Nanobody variants against PreQ(1) synthase

The starting design is a nanobody (VHH) set against PreQ(1) synthase from Actinomycetota. All structures and binding effects described here are predicted by computation, and none is measured at the bench.

Target sequence: MEKANQEPVLGRPDSTPTTQIDTFSTEGPVESVHFRSSELTAVCPVTNQPDFYTIDISYSPESICIETKSLKLFLRTFEGVGIFAEHLAPRIANHLGEAVLVPVKVTLEQQIRGGIITTVTSVSNN

Starting nanobody: QVQLVESGGGLVQVGGSLRLSCVVSGSTSSRSILGWYRQAPGKRREMVADITPEGPALYAGSVKGRFTISRDNAKKTSYLQMNNVKPEDTGVYYCRLDDAGVYWGQGTQVTVSS

Predicted starting complex, target first:
């Protein structure tokens, strides 16, 4: 039975992007959780052009689930950040894995660029 | 031509504080992530903290609440404030820049003594 010992993002006056991941307990049988978002953006560190991603996040909770608003605000911390997809995927997976204490799988699909669609998959605890 | 130079390492007592600095020189993007990693004897280099250009930071679970990373974009400098240090914080601390390549500093030793 865990309480979040981090400051929650719900009810904050400014709702600014943050790396804090809020969690809540589940004591029922949840076999898997999957999030999908097309609102993840960053910047290519070589070209300085925007990179747009569809992100898929999945995990099998043991007792702790990710709160969705805090996840949304965490993903927004990458707006304007120069980072390769191959670095972004594991950074997100590892952070979420630390929050829920189980492996978290992240798949990024980068919007087509130069005729190439890049897909990167990472599982936390590299 | 990018160079990263760490400073501020040294001997610190358990429960004490220490502040590390990393100065980046050369041509770099203002959108780059600046980070700190550490390597303890016999262990792999591990992430400690990093910070985006806009200020949001990530921390390893083992240092969260005790360490604070910050950056001064005008001075191209990152700082790691280490508070309430523990023996397991002993190691070589490396600055990292994630730009159009990955760049590392040469490291600064932190030794936590009882």
């Amino acid at each position: 039975m865990e309480k979040a010992n981090q400051e929650p993002v719900l009810g904050r006056p400014d709702s600014t992007p943050t790396t804090q991941i809020d969690t809540f307990s589940t004591e029922g049988p949840v076999e898997s959780v999957h999030f999908r978002s097309s609102e993840l953006t960053a910047v290519c560190p070589v070209t300085n052009q925007p990179d747009f991603y569809t992100i898929d996040i999945s995990y099998s909770p043991e007792s702790i689930c990710i709160e969705t608003k805090s996840l949304k605000l965490f993903l927004r911390t990458f707006e304007g950040v120069g980072i390769f997809a191959e670095h972004l995927a594991p950074r997100i997976a590892n952070h979420l894995g630390e929050a829920v204490l189980v492996p978290v799988k992240v798949t990024l699909e980068q919007q087509i660029r130069g005729g190439i669609i890049t897909t990167v998959t990472s599982v936390s605890n590299n | 031509q990018v160079q990263l130079v760490e400073s501020g390492g040294g001997l610190v007592q358990v429960g004490g504080s220490l502040r590390l600095s990393c100065v980046v020189s050369g041509s770099t993007s203002s959108r780059s992530i600046l980070g700190w990693y550490r390597q303890a004897p016999g262990k792999r280099r591990e992430m400690v903290a990093d910070i985006t250009p806009e200020g949001p930071a990530l921390y390893a679970g083992s240092v969260k609440g005790r360490f604070t990373i910050s950056r001064d974009n005008a001075k191209k400098t990152s700082y790691l404030q280490m508070n309430n240090v523990k023996p397991e914080d002993t190691g070589v601390y490396y600055c990292r820049l994630d730009d159009a390549g990955v760049y590392w500093g040469q490291g600064t030793q932190v030794t936590v003594s009882s």

Positions are counted straight along each chain, without antibody numbering. In CDR1, R31 lies against target V43 and G80 and makes a backbone-to-backbone hydrogen bond with G82, while I33 touches target V81 and R91. In CDR2, D50 forms a salt bridge with target R91, T52 rests on target V81, and P56 on target T77. The A57 backbone hydrogen-bonds to target T19, and L58 meets target T19, R91 and H95. Framework residues G61 and K64 reach target E98 and Q6, respectively. Mutations are all in the nanobody, and each variant is built on and compared with the running best.

1. The mutation is T to Q at position 52, in CDR2, where threonine rests on target V81. Predicted binding is much stronger. Q52 keeps that contact and adds packing and a hydrogen bond with target T77, probably thanks to its longer reach. Elsewhere, R31 gains a hydrogen bond to the target G80 backbone, and L58 meets target F74. This variant becomes the running best.

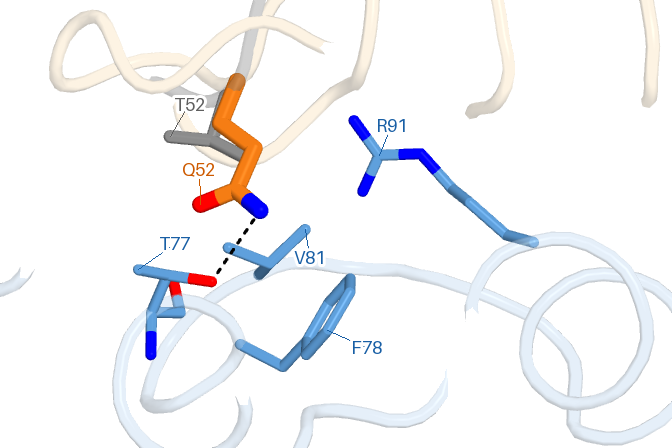
T to Q at position 52 near target T77, F78, V81 and R91, with the old side chain gray, the new one orange and target residues blue. In every panel, a dashed line is a polar contact in that particular model; some don't hold up in repeat predictions, and the text doesn't count them.

2. CDR1 receives I to A at position 33, replacing a side chain that touches target V81, I83 and R91. The mutation is predicted to impair binding severely, and no reliable docking emerges. A methyl group is probably too small to cover this largely nonpolar patch. I33 stays.

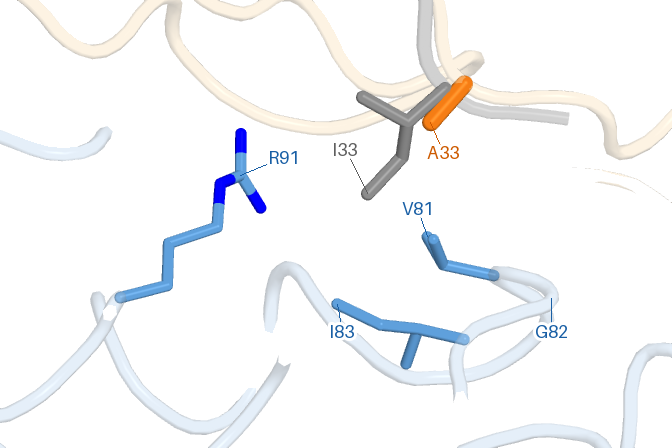
I to A at position 33, overlaid on the earlier pose, with target V81, G82, I83 and R91.

3. This variant combines Q to E at position 52 with A to Y at position 100, in CDR3. Q52 hydrogen-bonds to target T77 and touches V81, while A100 grazes target P45, V46 and F84. The pair is computed to be highly unfavorable and leaves the placement uncertain. A partly buried charge or an oversized ring could be responsible, but the effects cannot be separated. Neither is kept.

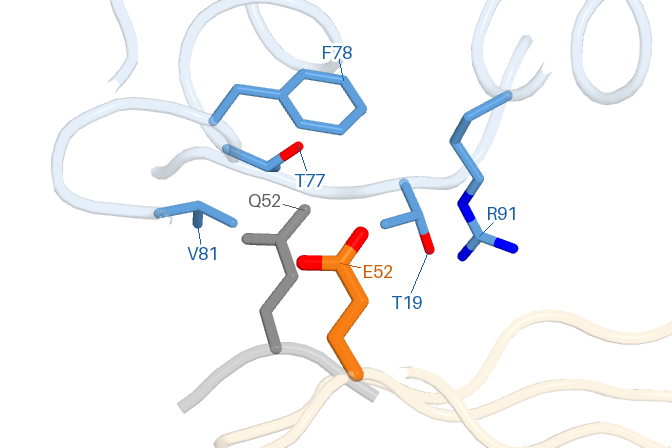
Q to E at position 52, with target T19, T77, F78, V81 and R91.

4. P to F at position 56, in CDR2, comes with A to V at position 100. The proline touches target T77, and the alanine skims target P45, V46 and F84. Together they are predicted to stabilize the complex. F56 extends to target P17 as well as T77, while V100 remains in light contact. Q52 gains target F78, and D98 in CDR3 forms a salt bridge with target R91. Added nonpolar contact may help, though neither mutation can be credited alone. Both carry forward.

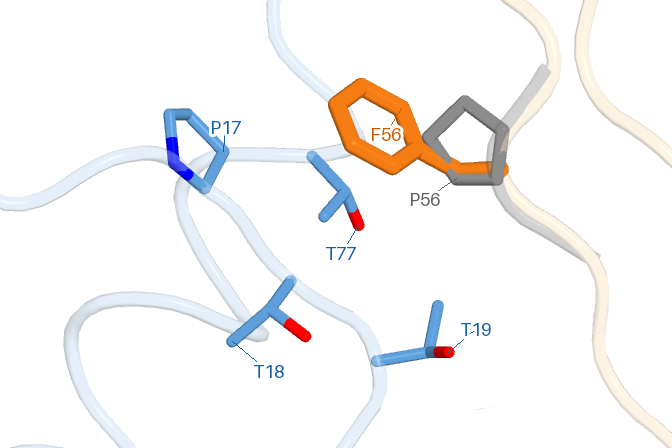
P to F at position 56, with target P17, T18, T19 and T77.

5. The mutation is S to Y at position 32, a CDR1 site with no lasting target contact. Predicted binding is much weaker. Y32 only brushes target G82, and V100 settles against target P45 and V46. These contacts do not explain the loss. S32 is retained.

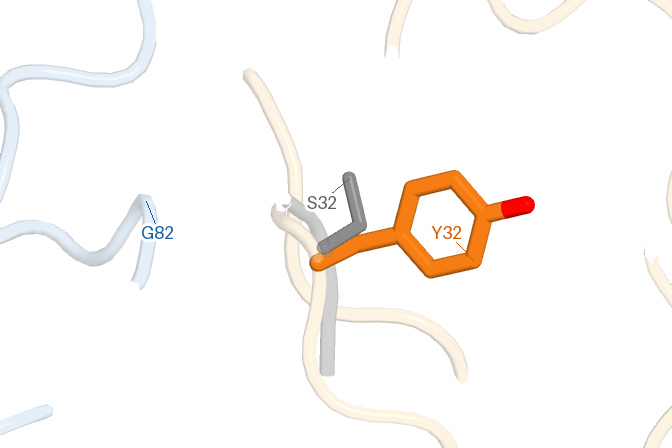
S to Y at position 32, with target G82.

6. Next is R to Y at position 31, where arginine lies against target V43 and its backbone bonds to target G82. This is predicted to destabilize the complex greatly, with no dependable binding mode. A rigid ring may fit poorly where a long, flexible side chain lay. R31 stays.

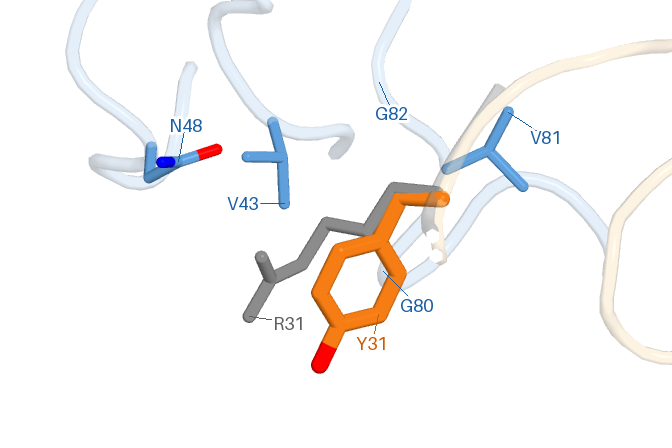
R to Y at position 31, overlaid on the earlier pose, with target V43, N48, G80, V81 and G82.

7. With R to V at position 31, a short, branched residue replaces the arginine that meets target V43 and G82. The change is computed to be strongly unfavorable, and the docking is again uncertain. Valine and tyrosine could both make the backbone bond in principle, so arginine's reach, flexibility or charge probably matters. The running best is unchanged.

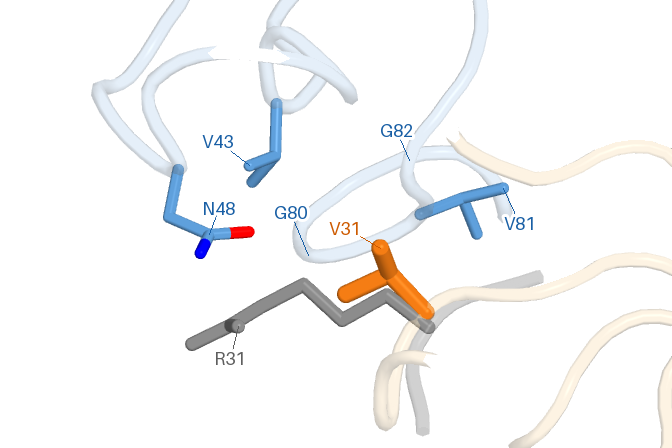
R to V at position 31, overlaid on the earlier pose, with target V43, N48, G80, V81 and G82.

8. The mutation is I to M at position 33, where isoleucine now touches target V81 and R91. It is predicted to improve binding. M33 has the same partners, and D98 loses a hydrogen bond to target H87, so the contacts offer no clear reason. An unbranched chain may fit more easily while keeping the bulk alanine lacks. M33 joins the running best.

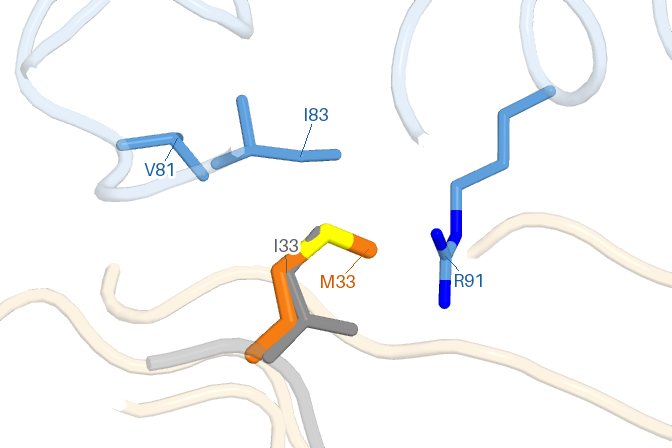
I to M at position 33, with target V81, I83 and R91.

9. This variant carries F to W at position 56, where phenylalanine lies on target P17, T18 and T77. Predicted binding is weaker. Yet W56 keeps those partners, adds target K3 and T19, and hydrogen-bonds to the P17 backbone, while D98 regains its bond to target H87. The contacts leave the loss unexplained, although engaging the possibly mobile N-terminal stretch could carry a cost. F56 stays.

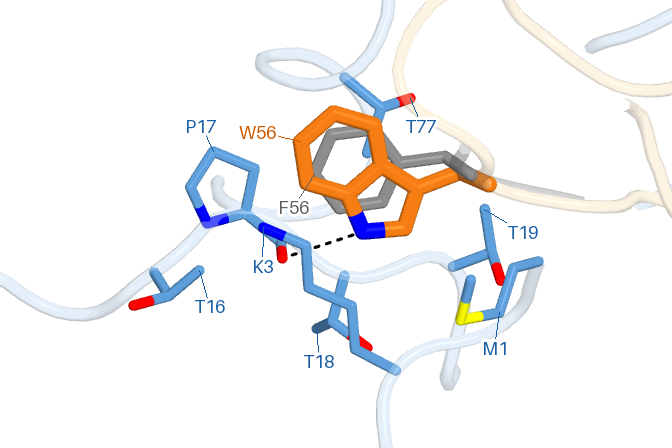
F to W at position 56, with target M1, K3, T16, P17, T18, T19 and T77.

10. D to W at position 50 replaces the CDR2 aspartate that forms a salt bridge with target R91. Predicted binding is essentially unchanged. W50 lies against R91, and V100 gains target V46. An aromatic face beside arginine may make up for the lost charge pair. The running best keeps D50.

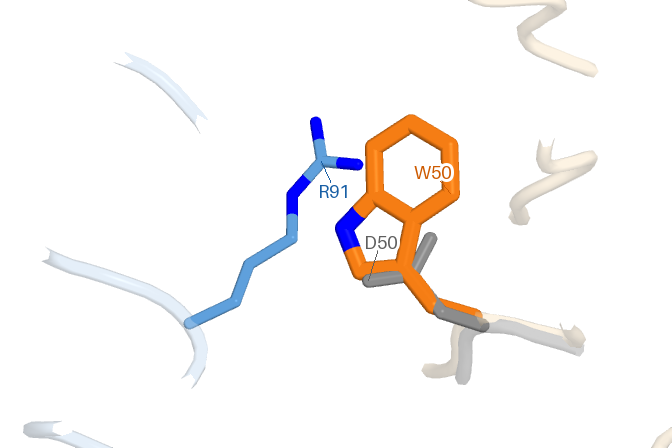
D to W at position 50, with target R91.

11. F to L at position 56 exchanges the ring touching target P17, T18 and T77 for a branched aliphatic group. The mutation is predicted to impair binding. L56 holds only T77, and Q52 loses target F78. Leucine probably falls short of P17, while the tryptophan result suggests that extra size alone is no remedy. F56 is retained.

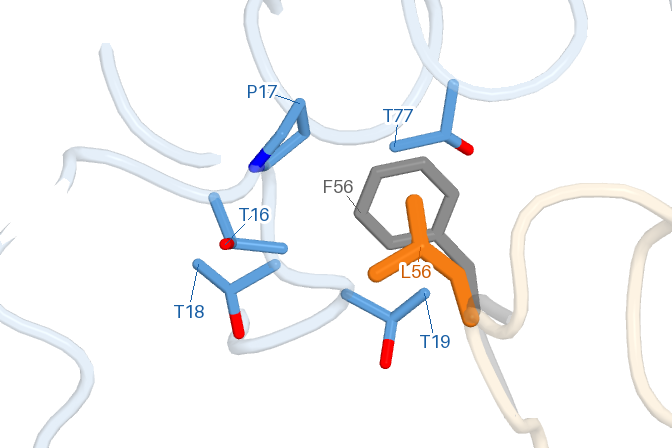
F to L at position 56, with the earlier binder overlaid on the new pose and target T16, P17, T18, T19 and T77 drawn.

12. The mutation is L to F at position 58, in CDR2, where leucine sits among target T19, F74 and H95. It is predicted to destabilize the complex markedly. F58 adds target F78 and R91, but M33 loses R91 and the A57 backbone loses its hydrogen bond to target T19. The larger ring probably pushes its neighbors out of place. L58 stays.

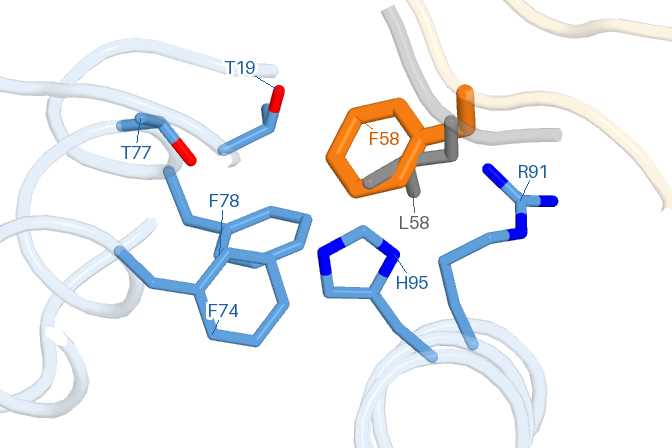
L to F at position 58, with target T19, F74, T77, F78, R91 and H95.

13. S to I at position 29, in CDR1, is paired with Q to R at position 52. S29 has no persistent target contact, while Q52 bonds to target T77 and touches F78 and V81. Predicted binding is far weaker, with no trustworthy pose. A charge may suit this partly nonpolar site poorly, as with glutamate, but both charged residues arrive with a second mutation. Neither change is kept.

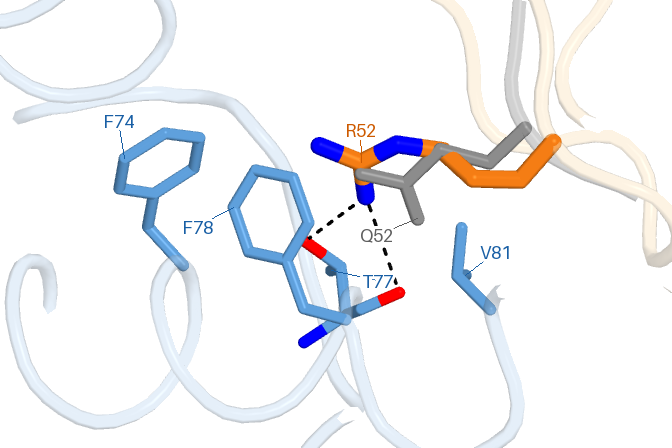
Q to R at position 52, with target F74, T77, F78 and V81.

14. This variant combines Q to M at position 52, F to M at position 56, and R to S at position 96, in CDR3. Q52 bonds to target T77 and touches F78 and V81, F56 covers target P17, T18 and T77, and R96 sits near the like-charged target R91. The set is computed to be favorable. M52 keeps the packing without the hydrogen bond, M56 holds target P17 and T77, and S96 makes no steady contact. D98 now rests on target H87 and bonds to it, and V100 gains target P45. Relief of charge repulsion and adaptable methionine packing are both plausible, but no mutation is isolated. All three carry forward.

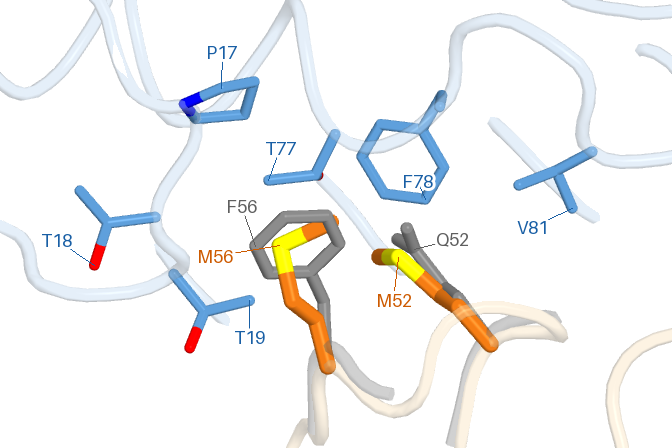
Q to M at position 52 and F to M at position 56, with target P17, T18, T19, T77, F78 and V81.

15. The mutation is V to T at position 100, where valine touches target P45 and V46. It is computed to be about neutral. T100 keeps P45 but loses V46, suggesting that this peripheral site tolerates a polar residue of similar shape. V100 stays.

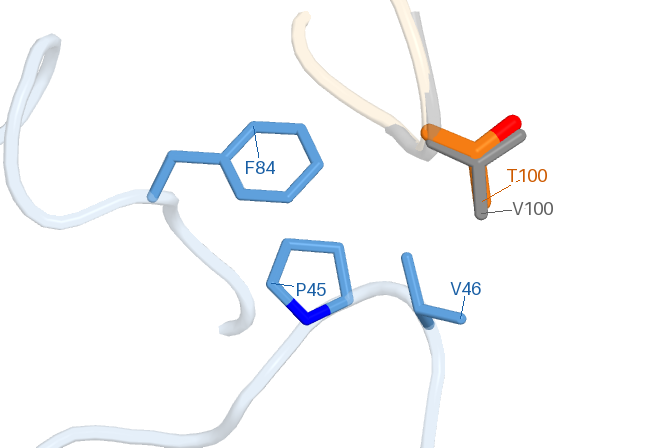
V to T at position 100, with target P45, V46 and F84.

16. M to R at position 56 comes with L to V at position 58 and D to E at position 98. M56 touches target P17 and T77, L58 meets target T19, F74 and H95, and D98 bonds to target H87 and pairs with R91. The combination is predicted to impair binding severely, and no credible placement emerges. Added charge, lost packing or an overlong acid could each contribute. None is kept.

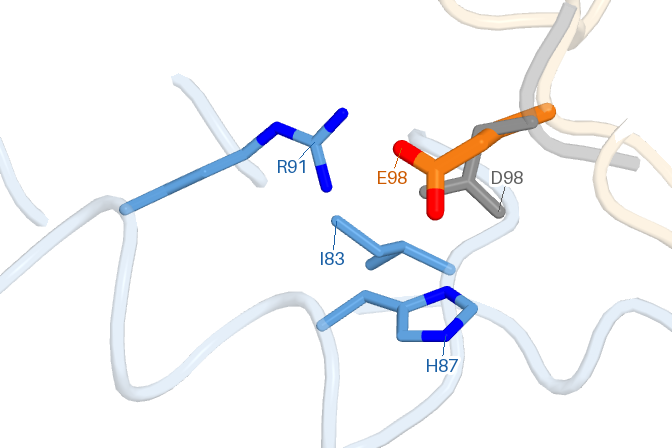
D to E at position 98, overlaid on the earlier pose, with target I83, H87 and R91.

The overall best is variant 14, with a confidently modelled interface and much stronger predicted binding than the start. It differs from the start at M33, M52, M56, S96 and V100.

Final nanobody: QVQLVESGGGLVQVGGSLRLSCVVSGSTSSRSMLGWYRQAPGKRREMVADIMPEGMALYAGSVKGRFTISRDNAKKTSYLQMNNVKPEDTGVYYCSLDDVGVYWGQGTQVTVSS

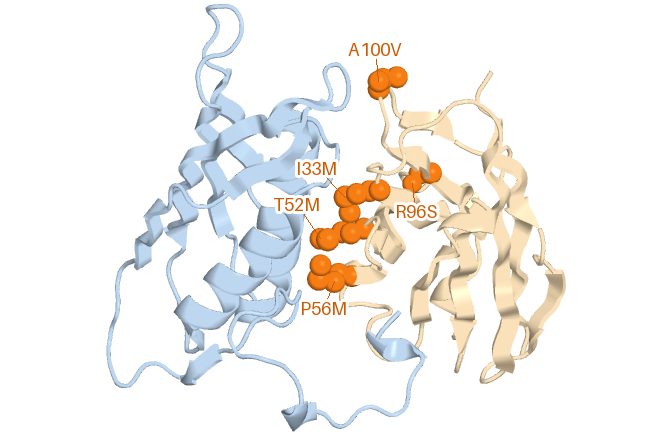
The final complex, with the target pale blue, the nanobody pale orange and the side chains that differ from the start as orange spheres.

The predictions favor a binder that covers target T77, F78 and V81 with flexible, uncharged side chains. Methionine suits position 33, and glutamine or methionine suits position 52. At position 56, phenylalanine or methionine bridges target P17 and T77. They also favor keeping R31 against target V43, G80 and G82, and leucine at position 58 beside target F74 and H95, with the A57 backbone bonded to target T19.

Around target R91, the favored arrangement has aspartate or tryptophan at position 50, D98 also engaging target H87 and, more tentatively, no positive charge at position 96. Valine or threonine serves at position 100. The predictions argue against alanine at 33, tyrosine or valine at 31, tyrosine at 32, phenylalanine at 58, and tryptophan or leucine at 56. Charges at 52 and 56 are suspect, though seen only in combinations. On this surface, fit appears to matter more than added contacts.